# Fitting a nanobody to an acidic surface with small nonpolar patches

How does a binder grip a surface where acidic side chains lie among small nonpolar patches? Covering the patches is favorable, but burying a carboxylate without a polar partner is costly. This site, on a multi-ubiquitin domain-containing protein from Actinomycetota, poses that problem to a nanobody. All structures and outcomes here are computed, and none is measured.

Target sequence: MTHEDHVKTYRIYVNGVEKDVDHDVLTYGEVVSLFIAQPVEGTIYAVSFEHAKEPKEGELVAGGSVTIKQNTEFDVDDTGRS

Starting nanobody: QVQLQESGGGSVQAGGSLKLSCAASGRTSSIASMGWFRQAPGQDREFVATIFWGGRAFYADSVKGRFTISRDNAKNTGYLQMNSLKPEDTAVYYCAAADTLTIRNERLYDYWGQGTQVTVSS

In silico complex, binder last:
Amino acid sequence: MTHEDHVKTYRIYVNGVEKDVDHDVLTYGEVVSLFIAQPVEGTIYAVSFEHAKEPKEGELVAGGSVTIKQNTEFDVDDTGRS
Amino acid sequence: QVQLQESGGGSVQAGGSLKLSCAASGRTSSIASMGWFRQAPGQDREFVATIFWGGRAFYADSVKGRFTISRDNAKNTGYLQMNSLKPEDTAVYYCAAADTLTIRNERLYDYWGQGTQVTVSS
Repeated sequence: MTHEDHVKTYRIYVNGVEKDVDHDVLTYGEVVSLFIAQPVEGTIYAVSFEHAKEPKEGELVAGGSVTIKQNTEFDVDDTGRS
Repeated sequence: QVQLQESGGGSVQAGGSLKLSCAASGRTSSIASMGWFRQAPGQDREFVATIFWGGRAFYADSVKGRFTISRDNAKNTGYLQMNSLKPEDTAVYYCAAADTLTIRNERLYDYWGQGTQVTVSS
């Protein structure tokens, strides 16, 4: 029997791509960096989410954060600026 | 693939400072987290610090206030400034990188350096 200091991970999706993270609060900028690690300066990224903890769904705005759970889904759209 | 190479390790007296560097090469544009771990003789490897691409940094309690992690994204290089060093900081220090946002979970870090020895004598 192993006593495991098991790794608590959350499986989430960003534009359908699976990502594993080890914490449950993600900021707007962090979600954008999972879509594109080096965001284009001056670009506005529209971020929506569903299957999160509370609120369960909505829009994540700059300066905000979201508490995720297993299978939380993010959609990031870099064409929403105009 | 990403390759990581640490430098800057060495010997220093207690109270001294060292700055470690971690140069990344390869497909570095996907790196979301860059971190440092350390392993002292007879101990499990432990988390030291991690910085996200956007600059948010996290520290183990044992080093908070003494160590500062930073990164230069244009140079694909991470740094660990270690001040007020103590003998218990003696360890091999490993740089690690991940394509996802991870803080302390070693299993989420996909890329690892070979390690650099830091020795702090009293």

Initially, the nanobody's CDR3 loop lies along target D20 to H23 and reaches target helix residues E30 and L34. CDR2 meets target H23, E30 and A37 to P39. Residues belong to the nanobody unless marked as the target's, and each round is compared with the running best.

## Round 1: L101R

L101R is predicted to impair binding severely. L101 in CDR3 rests against target E30 and L34, and the variant cannot be placed reliably. Despite the nearby acid, arginine probably fits poorly where a nonpolar side chain lies.

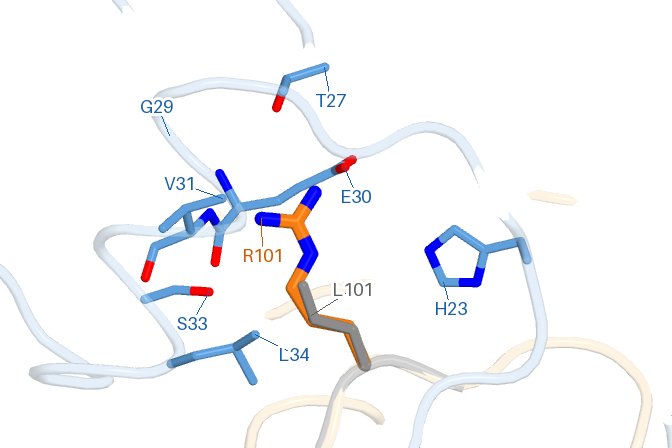
L101R overlaid on the earlier pose near target E30 and L34, with the old side chain gray, the new orange and the target blue. Throughout, dashed lines are the polar contacts of just the one model drawn; the text counts only contacts that most of the models share.

## Round 2: W53Y and T102V

With W53Y and T102V, predicted affinity decreases. Tyrosine in CDR2 keeps tryptophan's contacts with target A37, Q38 and P39, while valine in CDR3 trades a hydrogen bond to target D22 for packing. Either could be responsible.

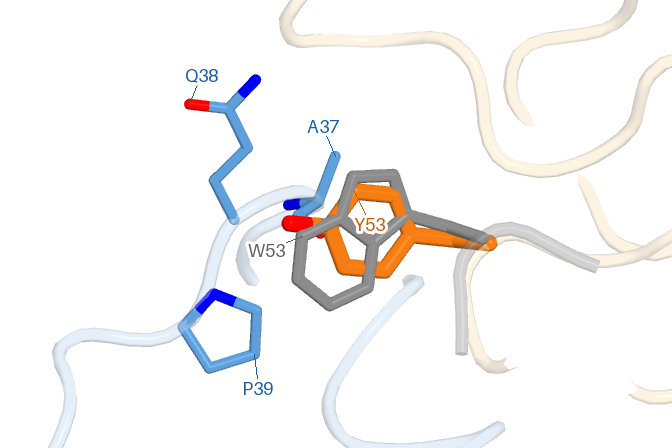
W53Y beside target A37, Q38 and P39.

## Round 3: S29D and L101M

S29D with L101M sharply decreases predicted affinity, leaving no dependable model of the complex. S29 in CDR1 only grazes target A37 and Q38. Aspartate may be unwelcome near an acidic protein, or methionine may loosen the fit against target E30 and L34.

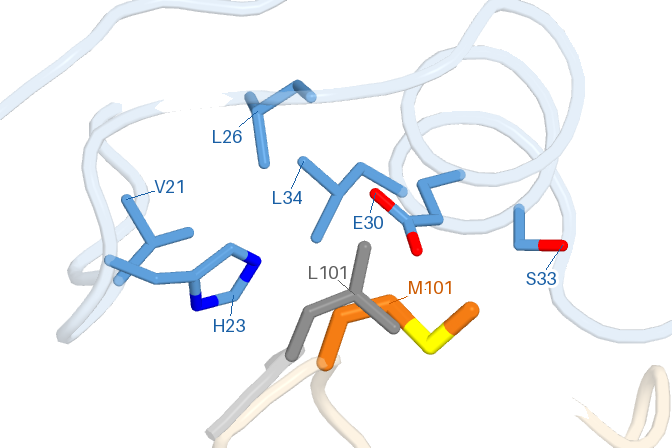
L101M near target E30 and L34.

## Round 4: W53F and R104K

Together, W53F and R104K are predicted to impair binding greatly. W53 lies against target A37 to P39, and R104 in CDR3 bonds to target D22 through its backbone. No trustworthy pose emerges, and those contacts do not explain why such conservative substitutions cost so much.

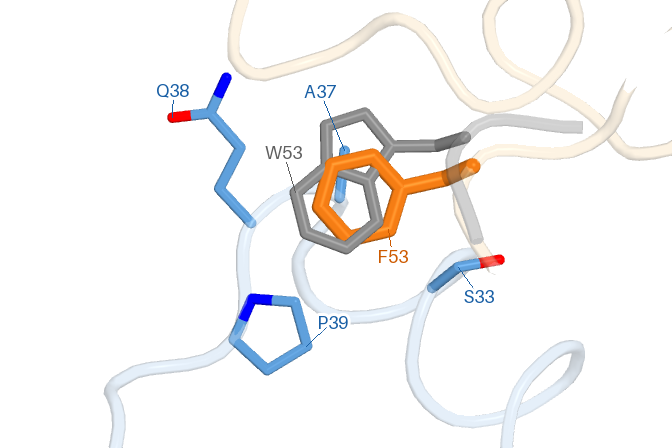
W53F near target A37, Q38 and P39.

## Round 5: A32L and W53Q

Predicted affinity increases with A32L and W53Q, and this variant replaces the start as the running best. In CDR1, leucine reaches target S33, L34 and A37, where alanine has no lasting contact. Glutamine exchanges aromatic packing for hydrogen bonds to target Q38 and the target A37 backbone.

Elsewhere, S29 gains packing and a backbone hydrogen bond with target Q38, and R56 bonds to the backbone of target V25. Both nonpolar coverage and polar pairing plausibly help, but their shares cannot be separated.

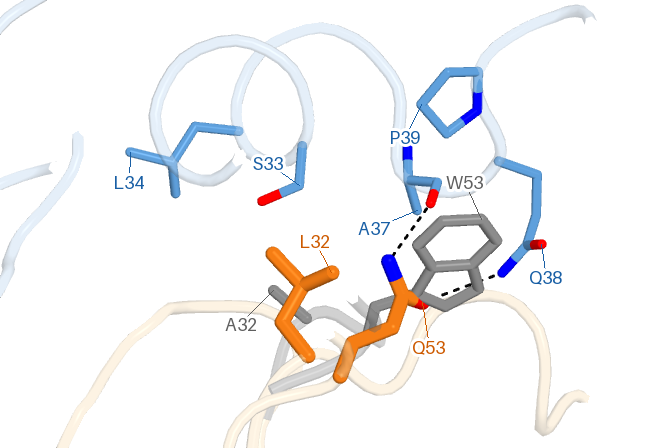
A32L and W53Q with target S33, L34, A37 and Q38.

## Round 6: T102V and Y109W

T102V with Y109W is predicted to improve binding, and both are carried forward. Valine again replaces the hydrogen bond to target D22 with packing, while S29 loses its packing against target Q38. Neither residue at CDR3 position 109 steadily touches the target. The contacts leave the gain unexplained, and T102V also appears in the losing pair of round 2.

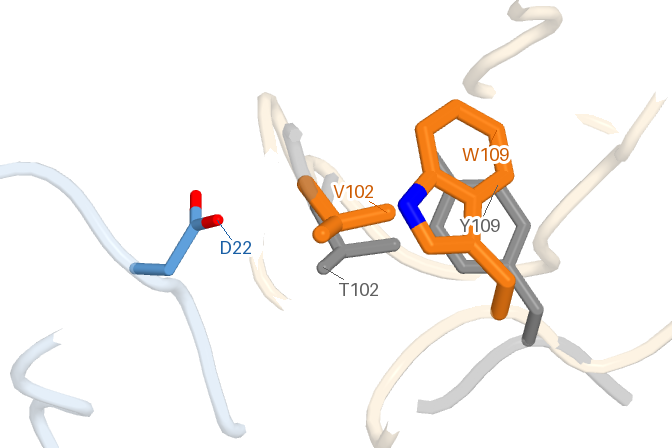
T102V and Y109W, shown with target D22.

## Round 7: T100F

T100F causes a large decrease in predicted affinity. This CDR3 threonine hydrogen-bonds to the backbone of target D20, and the variant finds no convincing placement. Losing the hydroxyl, adding a bulky ring, or both may unseat the loop.

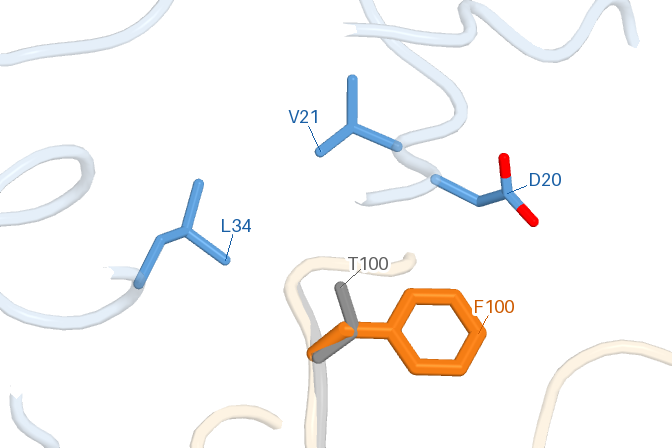
T100F near target D20, V21 and L34.

## Round 8: R104N

R104N increases predicted affinity and joins the running best. Both residues touch target V7 and bond through their backbone to target D22, so the contacts offer no explanation. Asparagine might better suit the loop's shape.

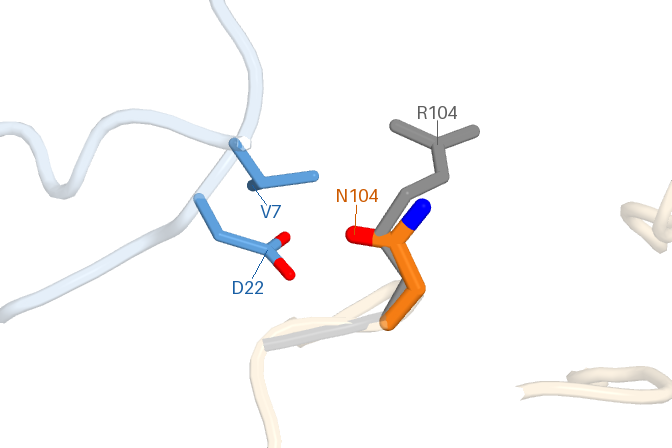
R104N beside target V7 and D22.

## Round 9: S30N and R56G

S30N and R56G are predicted to impair binding severely, and the pose becomes uncertain. S30 in CDR1 merely brushes target A37, whereas R56 in CDR2 forms a salt bridge with target E30. Losing that charge partner is the likelier cause, though it is not tested alone.

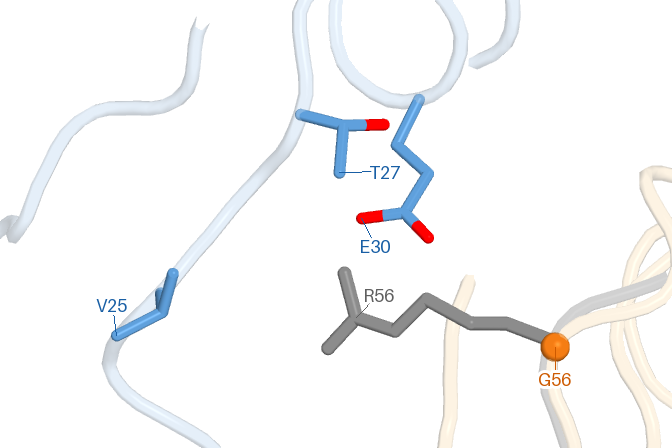
R56G overlaid on the earlier pose near target V25, T27 and E30.

## Round 10: I103Y

Predicted affinity decreases steeply with I103Y. This CDR3 position keeps its backbone bond to target D22 but stops packing against target H23, as does F52. V102 and L108 lose packing with target D22 and D20, respectively. The larger ring seems to displace its neighbors, and new contacts from F58 to target H23 and R56 to target V25 do not compensate.

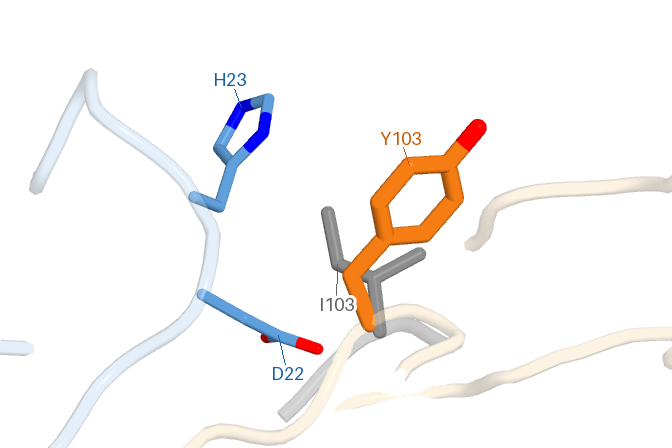
I103Y beside target D22 and H23.

## Round 11: Q53W and V102R

Combining Q53W and V102R greatly decreases predicted affinity. Tryptophan keeps the bond to the target A37 backbone but loses the one to target Q38. R102 and R107 gain salt bridges with target D20 and D5, respectively. However, backbone bonds disappear from S29 to target Q38 and from N104 and N105 to target D22. The new charge pairs apparently cannot repay those losses.

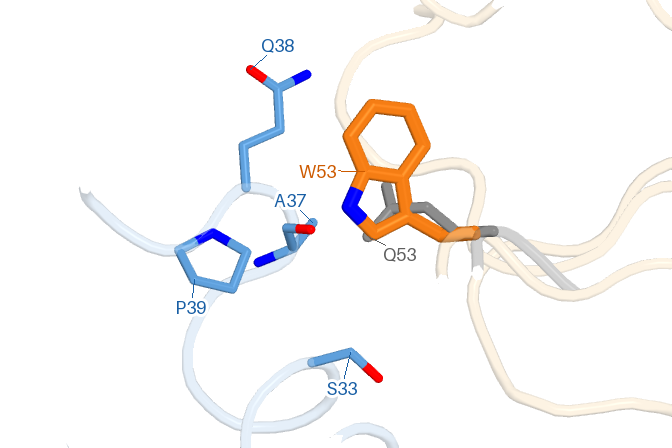
Q53W near target A37, Q38 and P39.

## Round 12: L101M

Alone, L101M is predicted to impair binding. Methionine still meets target E30 and L34, so the difference may lie in its shape or the cost of ordering a more flexible side chain.

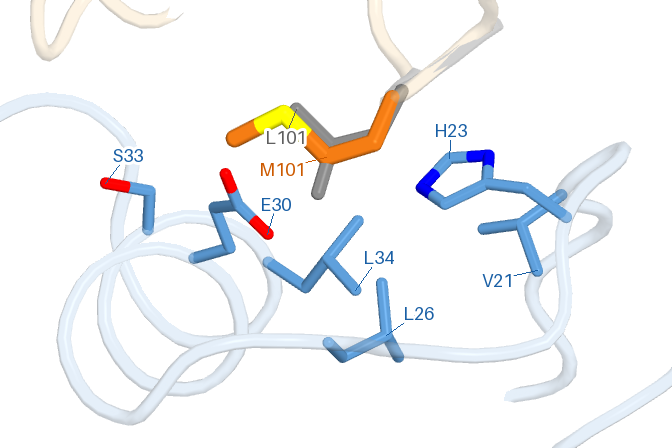
L101M among target E30, S33 and L34.

## Round 13: S29A and L101F

S29A with L101F leaves predicted affinity essentially unchanged, so the running best stands. Alanine preserves the backbone bond to target Q38, which needs no serine hydroxyl. Phenylalanine retains contact with target E30 and L34 and adds target S33, to which Q53 now also bonds. A nonpolar ring appears tolerable here, at least in this pairing.

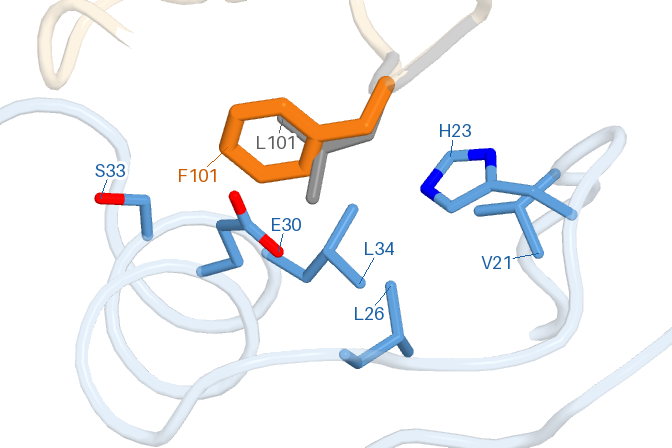
L101F among target E30, S33 and L34.

## Round 14: L32H

L32H is predicted to impair binding greatly, with no reliable arrangement of the complex. Leucine covers target S33, L34 and A37, and a polar imidazole probably suits this largely nonpolar patch poorly.

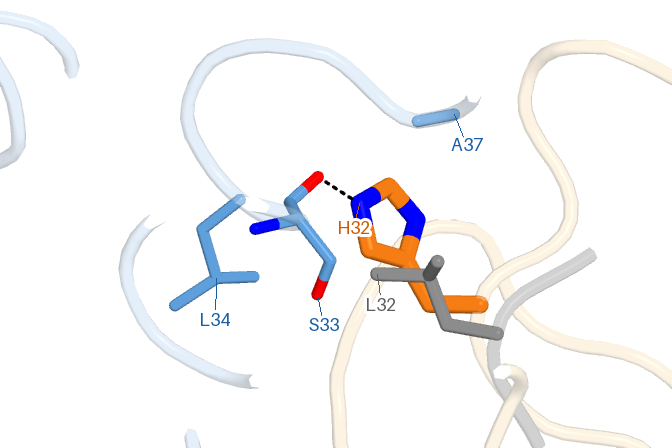
L32H near target S33, L34 and A37.

## Round 15: I103L and L108K

With I103L and L108K, predicted affinity decreases sharply. Position 103 keeps its contacts, while CDR3 position 108 swaps packing across target D20, V21 and D22 for a salt bridge with target D20. T100 loses its hydrogen bond, and L32 and V102 lose packing with target L34 and D22, respectively. Lysine looks the likelier cause, but leucine's different branching could contribute.

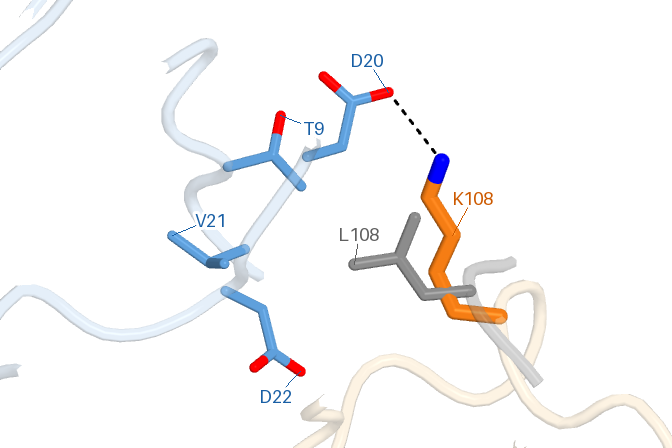
L108K beside target D20, V21 and D22.

## Round 16: Q53W and N104R

Q53W and N104R, both returns to starting residues, decrease predicted affinity. Tryptophan makes no stable contact in place of glutamine's hydrogen bonds, and S29 loses its bond to target Q38. Arginine keeps asparagine's contacts, although round 8 suggests it shares the cost.

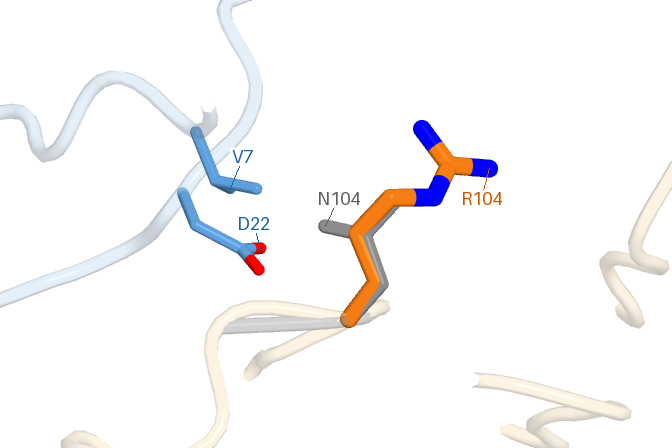
N104R beside target V7 and D22.

## Round 17: L101I and N105D

L101I plus N105D is predicted to impair binding severely, and no credible pose remains. N105 in CDR3 hydrogen-bonds to target T9 and lies against target D22, so aspartate there could bring like charges together. Isoleucine may also fit target E30 and L34 less well than leucine.

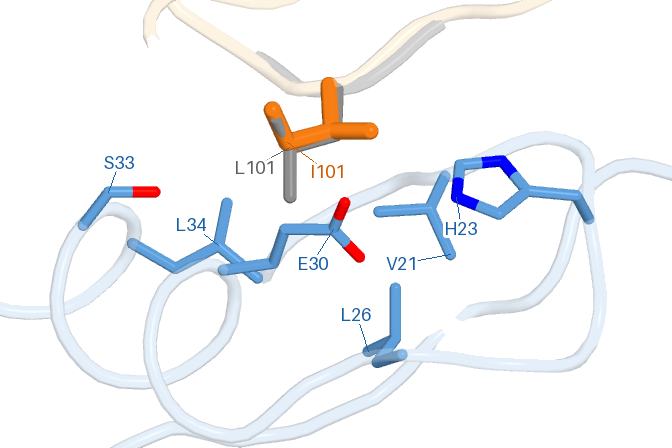
L101I overlaid on the earlier pose near target E30 and L34.

## The resulting design

The overall best comes from round 8 and carries A32L, W53Q, T102V, R104N and Y109W. Its predicted affinity is far above that of the start, and its interface is modelled with confidence.

Final sequence: QVQLQESGGGSVQAGGSLKLSCAASGRTSSILSMGWFRQAPGQDREFVATIFQGGRAFYADSVKGRFTISRDNAKNTGYLQMNSLKPEDTAVYYCAAADTLVINNERLWDYWGQGTQVTVSS

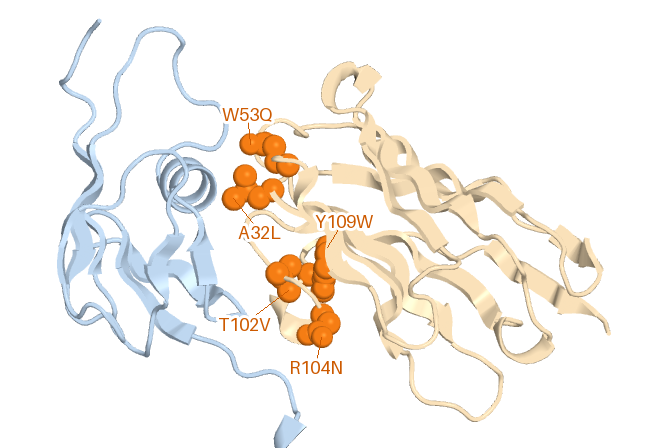
The final complex, with the target pale blue, the nanobody pale orange and substituted side chains as orange spheres.

## What this target wants

Along target D20 to H23, the predictions favor a closely fitted CDR3. Backbone hydrogen bonds run from I103, N104 and N105 to target D22, while small, polar T100 bonds to the target D20 backbone. Aliphatic V102, I103 and L108 supply packing, helped by aromatic F52.

At the target helix, the predictions favor leucine at 32 and 101, with phenylalanine a possible alternative at 101, and a positive R56 opposite target E30. Beside target A37 and Q38, they lean toward a hydrogen-bonding glutamine at 53.

They disfavor bulky rings at 100 and 103, histidine at 32, and arginine or methionine at 101. Paired substitutions also caution against removing R56, placing an acid at 105, or adding salt bridges at the expense of existing packing and backbone hydrogen bonds.